# Editing an antibody against a DUF2087 domain-containing protein

A tyrosine on a loop of the target, a DUF2087 domain-containing protein, met both chains of the starting antibody Fv. The rest of the site spread across neighbouring strands, a helix and both ends of the target. All structures and binding effects described here were computed, and nothing was measured.

Target sequence: MTFIISDKEREQTLKNLFRKGPDGPLDVFPSKEKRKFIVAEHLANRFEIGKAYSEREVNEILKRAYPDYATIRRFFIDYGLMERSYDGRTYMKTERK

Starting antibody: VH: QVQLQESGPGLVKPSETLSLTCTVSGFSISSFDWHWVRQAPGKGLEWLGVIDGDGRTDYNTPFTSRLTISVDTSKNQFSLKLSSVTAADTAVYYCARGLLPTIDHWGQGTLVTVSS VL: EIVLTQSPDFQSVTPKEKVTITCRASQSVFMNLHWYQQKPDQSPKLLIKHADLLMSGIPSRFSGSGSGTDFTLTINSLEAEDAATYYCQQTRNLPATFGQGTKLEIK

Backbone model:
């Protein structure tokens, strides 16, 4: 884990950035790296462990949350929240505690 | 349980082609990324290249002109050919499976010596 | 190409000691840094993926930390079977390069 994040900090960040509820759209993509991670971690919960996704399938799920879904997808890979095949055709959620 | 086993000639003459096959059991080769990695005696690990289940490849830069990795799904095998070898290509060669994005299963390794 | 530089190259250690091995990347690999153990005459074995995620079956005395360019593998209480060479690998960019290795021996 790159960041040390309290439960309170996580909850407040999500409340501020998902104003229509935690399952709704992301209002704005935050500028601070810790908050980007909190958002990405939350959005990763929309994916099932053990399921293989195509890039298109990942995009369809993320685009309901935010228009620039490619940035979020890149964050998933960069922060190890998802893994992908070398050719980028297959994505899988990383099992984290 | 996934098992990988390298096979091929242990001795190759300079300027010839090094050819190895990796036989995969326990998993379908079409579902993962498959790697070749080598290790010269007493040296560290050197990543050579990768092939996916669709046959798409990427090779480490020094090897792009000499290396071919291929897959035979009917035999559940993937292969390495390294042309124009020299003594510098003497190494233990490992085949390996990538479990997105890391290498989680390695073959036993096979020593290939390049010598006259 | 992303170059990984490990430190130290070699360390002779006493059982029960804490051992720290570092890996420095020439540019950020974010969390895409993985650690392998290779015992003499054996194939490498994945210990830790994504910098800090311990693989199933690996003893809890192993841990990893870091992100970006600076990474650490820690063995909290060294055991005799931990004598091996340890490699870091990055998978952020192809080629998926390895560090040069850190050899641990028992005093």
């Amino acid at each position: 884990m790159t960041f040390i994040i309290s439960d309170k900090e996580r909850e407040q960040t999500l409340k501020n950035l998902f104003r229509k509820g935690p399952d709704g759209p992301l209002d704005v993509f935050p500028s601070k790296e810790k908050r980007k991670f909190i958002v990405a971690e939350h959005l990763a919960n929309r994916f099932e462990i053990g399921k293989a996704y195509s890039e298109r399938e990942v995009n369809e799920i993320l685009k309901r949350a935010y228009p620039d879904y490619a940035t979020i997808r890149r964050f998933f890979i960069d922060y190890g929240l998802m893994e992908r095949s070398y050719d980028g055709r297959t994505y899988m959620k990383t099992e984290r505690k | 349980q996934v098992q990988l086993q390298e096979s091929g000639p242990g001795l190759v003459k300079p300027s010839e082609t090094l050819s190895l096959t990796c036989t995969v059991s326990g998993f379908s080769i079409s579902s993962f990324d498959w790697h070749w990695v080598r290790q010269a005696p007493g040296k560290g690990l050197e990543w050579l290249g990768v092939i996916d289940g669709d046959g798409r490849t990427d090779y480490n830069t020094p090897f792009t002109s000499r290396l071919t990795i291929s897959v035979d799904t009917s035999k559940n095998q993937f292969s390495l050919k390294l042309s124009s070898v020299t003594a510098a290509d003497t190494a233990v060669y490992y085949c390996a499976r990538g479990l997105l994005p890391t290498i989680d299963h390695w073959g036993q390794g096979t020593l290939v010596t390049v010598s006259s | 190409e992303i170059v990984l530089t490990q430190s130290p190259d070699f360390q002779s250690v006493t059982p029960k000691e804490k051992v720290t091995i570092t890996c420095r990347a020439s540019q950020s690999v974010f969390m895409n840094l993985h650690w392998y153990q290779q015992k003499p005459d054996q194939s490498p074995k994945l210990l830790i993926k994504h910098a800090d995620l311990l693989m199933s079956g690996i003893p809890s005395r192993f841990s990893g930390s870091g992100s970006g360019t600076d990474f650490t593998l820690t063995i909290n209480s060294l055991e005799a079977e931990d004598a091996a060479t340890y490699y870091c690998q990055q998978t952020r960019n192809l080629p998926a390069t390895f560090g040069q290795g850190t050899k641990l021996e028992i005093k």

Numbering is sequential along each chain. Antibody residues are marked heavy-chain or light-chain, and the others, like that tyrosine, Y86, are the target's. Each mutant was made from, and compared with, the best design so far, called the incumbent.

## The heavy chain at the Y86 loop

Heavy-chain D58->T replaced a CDR-H2 aspartate that lay against Y86 and hydrogen-bonded to it. The mutant came out ahead in the prediction and became the incumbent. The threonine made no lasting target contact, but the backbone of heavy-chain P101 gained a hydrogen bond to Y86. Shedding a negative charge near the acidic D87 may have helped.

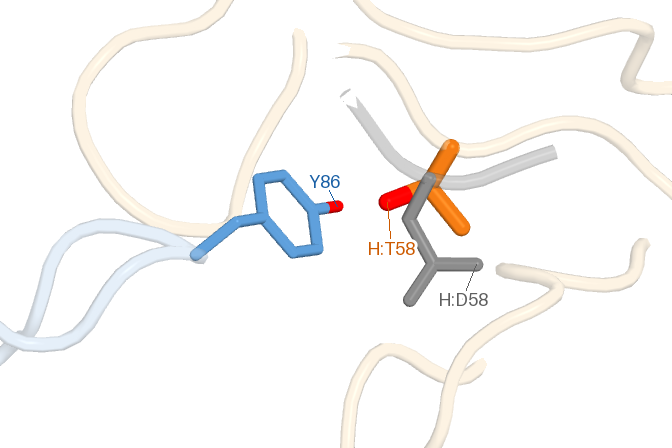
Heavy-chain D58->T beside Y86, with the old side chain gray, the new one orange and the target's residues blue. Dashes in these pictures mark polar contacts in a single prediction; the text goes by what most predictions agree on, which may be fewer bonds.

Heavy-chain D33->E lengthened a CDR-H1 side chain that rested on Y86. This was predicted to strengthen binding and was kept. The glutamate reached both S85 and Y86 and hydrogen-bonded to the Y86 backbone, while heavy-chain W47 also settled against that tyrosine. The added reach probably outweighed the cost of approaching the like charge of D87.

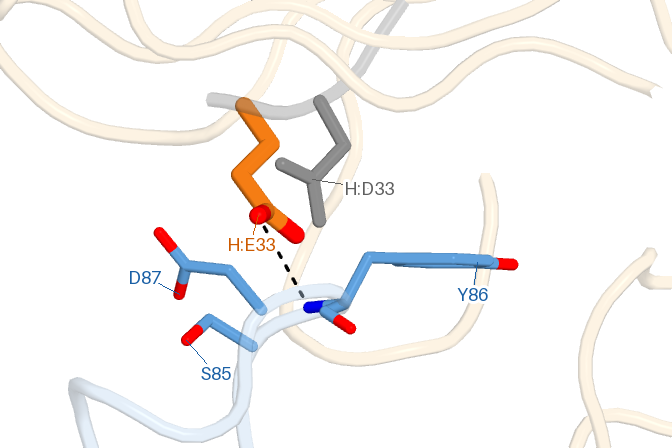
Heavy-chain D33->E with S85, Y86 and D87.

## The C-terminal tail and the stretch from E83 to D87

In CDR-L2, light-chain L53->T changed a leucine that leaned on R96. The mutant fell far behind in the prediction and was dropped. Threonine only grazed E95 and R96. Arginine has a hydrocarbon stalk that a leucine can cover, and a shorter, more polar side chain probably could not do the same.

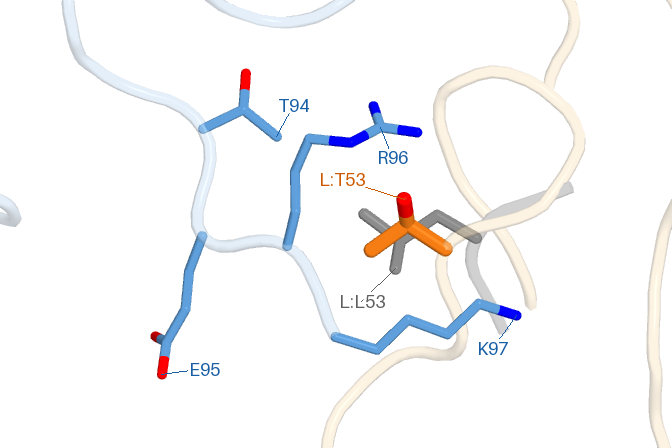
Light-chain L53->T with T94, E95, R96 and K97.

Heavy-chain E33->F and heavy-chain P101->R came together. The glutamate had contacted S85 and Y86, while the CDR-H3 proline had touched E83 and Y86, bonding to the latter through its own backbone. The pair came out ahead in the prediction, and both edits were carried forward.

The phenylalanine lay against S85 and T90. The arginine rested on Y86 and hydrogen-bonded to the backbones of R84 and S85, and its own backbone bonded to E83. These bonds, or the removal of an acid near D87, may have offset the arginine's closeness to the positive R84 and a lost salt bridge between light-chain K49 and E83. Neither edit could be credited alone.

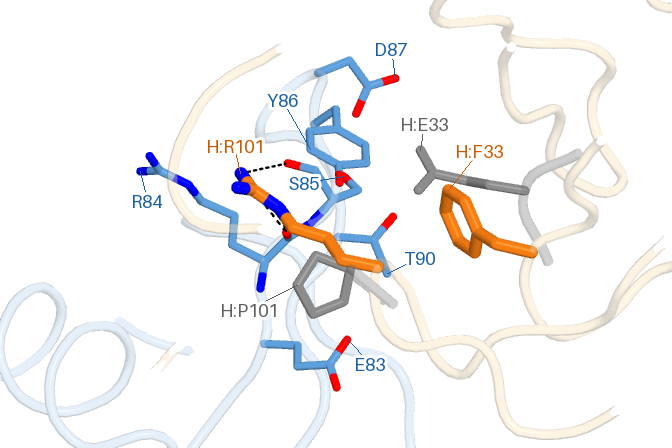
Heavy-chain E33->F and P101->R with E83 through D87 and T90.

Heavy-chain T58->K, at a threonine that by now touched Y86, was paired with light-chain L53->Y, at the leucine on R96. Predicted binding was about the same, so the incumbent stayed. The lysine contacted Y86 and D87, and the tyrosine spread over E95, R96 and K97. Unless the edits cancelled out, the tail seemed to accept another bulky side chain in place of leucine.

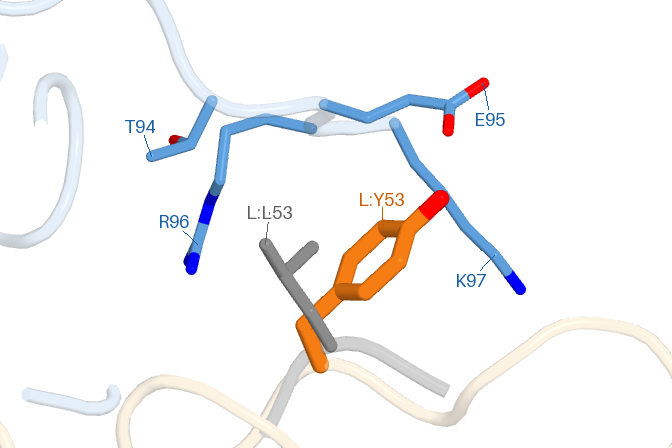
Light-chain L53->Y with T94, E95, R96 and K97.

## Around D78 and E83

Light-chain F30->N and light-chain M31->W altered neighbours in CDR-L1. The phenylalanine had rested on D78, and the methionine had touched Y79 while sharing a main-chain hydrogen bond with D78. The pair was predicted to weaken binding greatly and was discarded. Asparagine still touched D78 and tryptophan reached M1 and Y79, but the main-chain bond was gone. The bulky indole may have displaced the loop, although the loss of the phenyl ring could also have mattered.

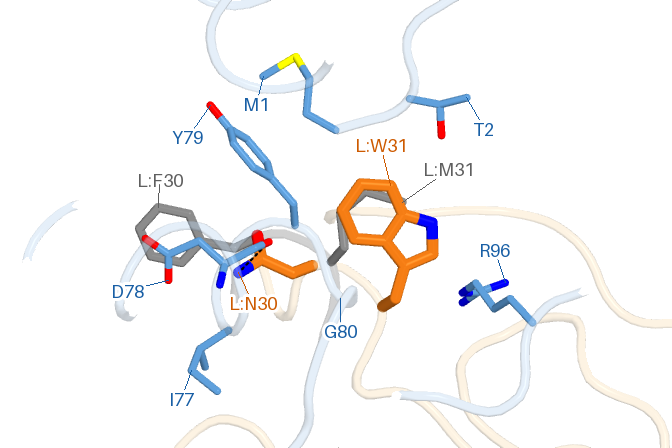
Light-chain F30->N and M31->W with target residues including M1, D78 and Y79.

Light-chain H50->W replaced a CDR-L2 histidine that contacted G80, E83 and T94, hydrogen-bonding to E83 and, through its backbone, to R96. This mutant came out behind in the prediction and was not kept. Tryptophan preserved those contacts except the bond to E83, and CDR-H3 also lost contacts with that glutamate. A compact polar ring probably suited this crowded spot better.

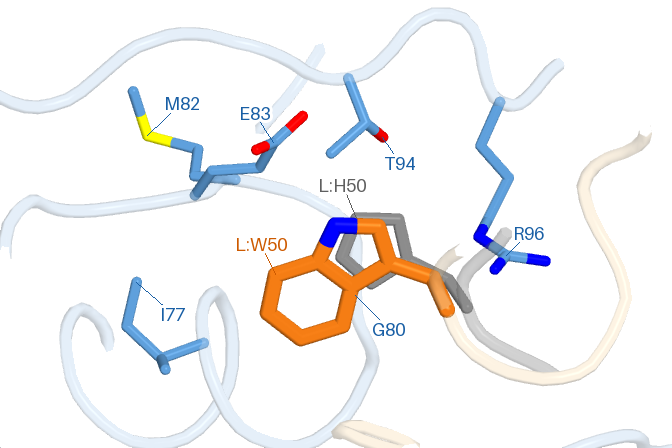
Light-chain H50->W with target residues including G80, E83, T94 and R96.

Light-chain F30->R exchanged the ring lying on D78 for a positive side chain. The edit was predicted to weaken binding, and the phenylalanine stayed. Arginine formed a salt bridge with D78 but also approached R74. Repulsion there, or the loss of a flat packing surface, may have cost more than the bridge returned.

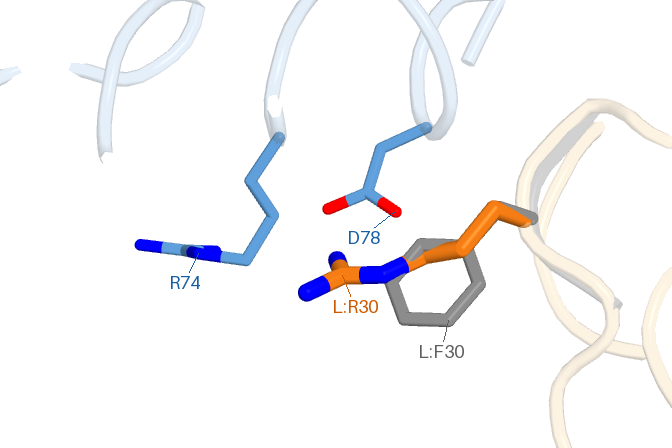
Light-chain F30->R with R74 and D78.

Heavy-chain R101->K kept the charge of the arginine that bonded to the R84 and S85 backbones. The prediction put this mutant behind, leaving the incumbent in place. Lysine touched S85 and Y86 and retained its own backbone bond to E83, but lost the bonds to R84 and S85. Arginine's broad array of hydrogen-bond donors apparently offered something that charge alone did not.

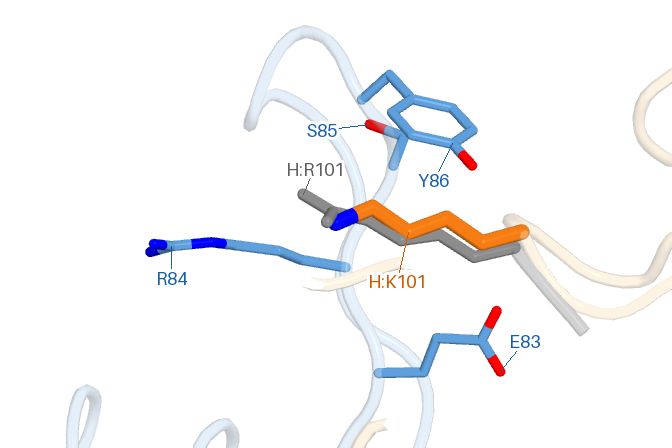
Heavy-chain R101->K with E83, R84, S85 and Y86.

Light-chain F30->Y added a hydroxyl to the ring against D78. The mutant came out roughly level in the prediction and was not adopted. Tyrosine made the same contact with no new bond, suggesting that the aromatic ring was the useful part.

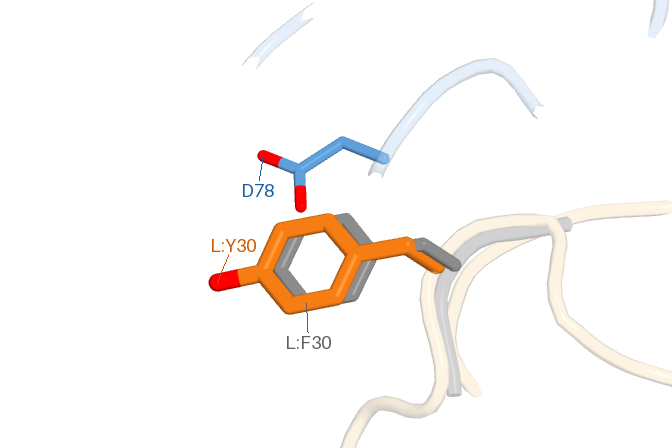
Light-chain F30->Y beside D78.

Light-chain M31->L changed the methionine that touched Y79 and bonded to the D78 backbone. It was predicted to weaken binding sharply and was rejected. Leucine kept both interactions, although light-chain N32 lost its bond to the I77 backbone and heavy-chain L99 and T102 drew away from E83. A flexible, unbranched chain may have fitted better, but the contacts did not explain so large an effect.

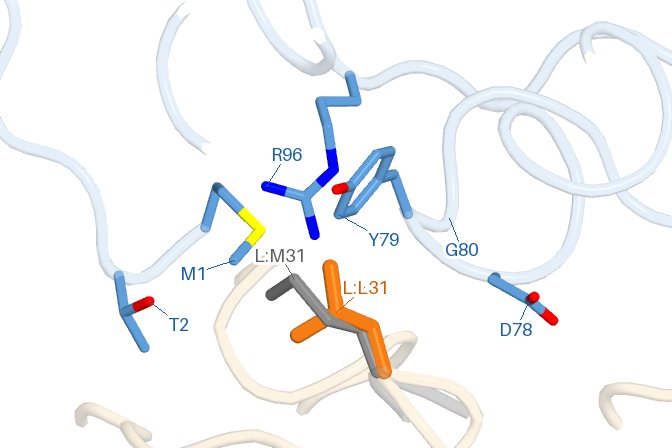
Light-chain M31->L with target residues including D78, Y79 and G80.

## Across the site, from R96 to Y86

Light-chain D52->N neutralized a CDR-L2 aspartate that formed a salt bridge with R96, while light-chain A96->G trimmed a CDR-L3 alanine that only brushed Y86. Together they were predicted to strengthen binding, and this mutant became the incumbent. The asparagine scarcely reached T2, and the glycine was equally marginal at Y86. Elsewhere, light-chain K49 gained contacts with T94 and E95, and light-chain M31 with D78. The light chain may have settled differently, but the edits' separate contributions were unknown.

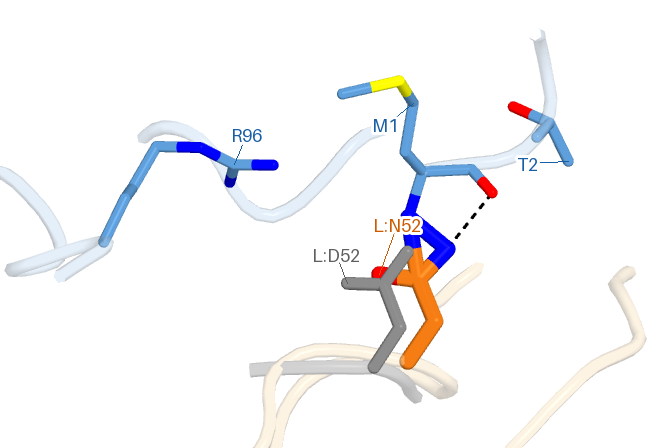
Light-chain D52->N with M1, T2 and R96.

Heavy-chain R101->P, at the arginine bonded to E83, R84 and S85, was combined with light-chain R92->Y, at a CDR-L3 arginine that formed a salt bridge with D78. The mutant came out behind in the prediction, so both arginines remained. Proline touched E83 and Y86 without those hydrogen bonds, and tyrosine offered D78 a hydrogen bond in place of the bridge. Either loss, or both, could have been responsible.

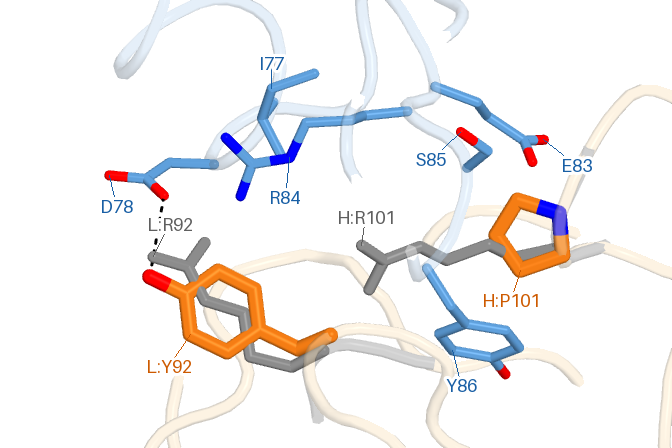
Heavy-chain R101->P and light-chain R92->Y with I77, D78 and E83 through Y86.

Light-chain K49->W replaced a framework lysine that lay on T94 and bonded to the E95 backbone. In the prediction it landed far behind, and it was set aside. Tryptophan contacted G80, T94 and R96, but the E95 bond disappeared. D78 also lost its packing with light-chain F30 and its main-chain bond with light-chain M31. The large ring probably made room for itself at the expense of CDR-L1.

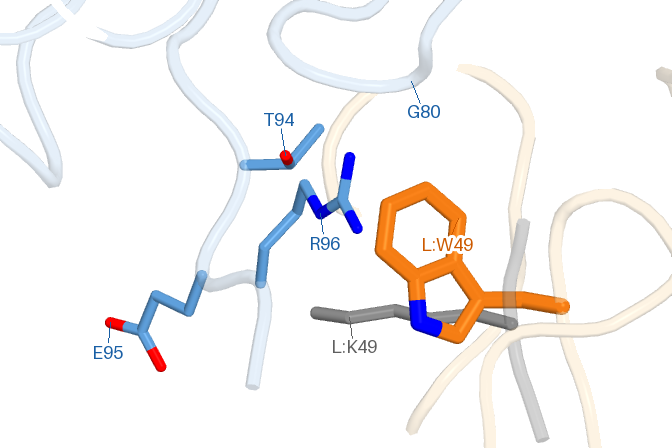
Light-chain K49->W with G80, T94, E95 and R96.

Light-chain G96->Q put a polar side chain where glycine had hardly reached Y86. Predicted binding was essentially unchanged, and the glycine was retained. Glutamine lay against Y86 and hydrogen-bonded to it, but heavy-chain L100 lost its packing with S85 and heavy-chain R101 its bond there. The gains and losses may have balanced.

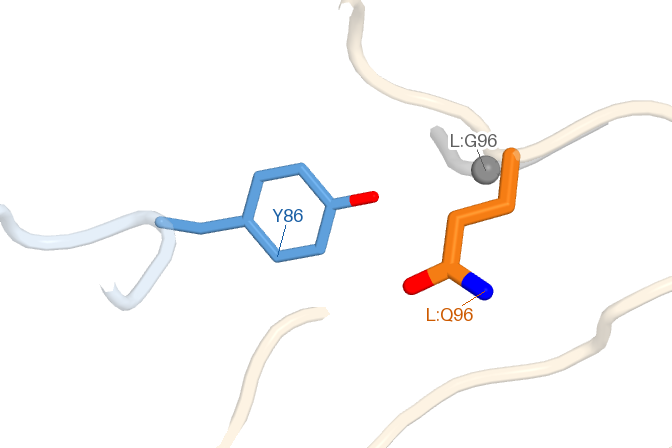
Light-chain G96->Q beside Y86.

## The whole interface

The best design carried heavy-chain D33->F (by way of glutamate), D58->T and P101->R, with light-chain D52->N and A96->G. It came out far ahead of the starting antibody in the prediction, and its interface was modelled with confidence.

Final antibody: VH: QVQLQESGPGLVKPSETLSLTCTVSGFSISSFFWHWVRQAPGKGLEWLGVIDGDGRTTYNTPFTSRLTISVDTSKNQFSLKLSSVTAADTAVYYCARGLLRTIDHWGQGTLVTVSS VL: EIVLTQSPDFQSVTPKEKVTITCRASQSVFMNLHWYQQKPDQSPKLLIKHANLLMSGIPSRFSGSGSGTDFTLTINSLEAEDAATYYCQQTRNLPGTFGQGTKLEIK

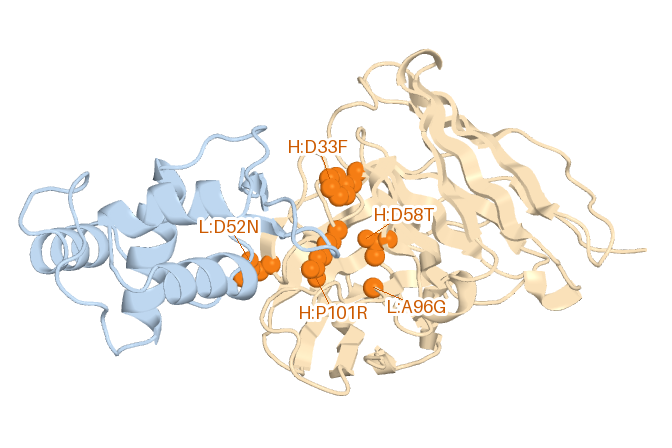
The final complex, with the target pale blue, the antibody pale orange and side chains that differ from the start as orange spheres.

Along the stretch from E83 to M92, the predictions favored a design with heavy-chain L100 packing broadly and an arginine at heavy-chain 101 bonding to the target's backbone. They preferred a side chain larger than aspartate at heavy-chain 33 and a non-acidic one at heavy-chain 58.

At the D78 helix, they favored an aromatic ring at light-chain 30 and methionine at light-chain 31, with light-chain R92 supplying a salt bridge. Toward E83 and the tail, they preferred histidine at light-chain 50, lysine at light-chain 49 and something of at least leucine's bulk at light-chain 53.

The changes to avoid were tryptophan at light-chain 49 or 50, arginine at light-chain 30, threonine at light-chain 53, and the seemingly conservative light-chain M31->L and heavy-chain R101->K. A new salt bridge or hydrogen bond did not by itself ensure stronger predicted binding, so each had to be weighed against nearby charges and the contacts lost elsewhere.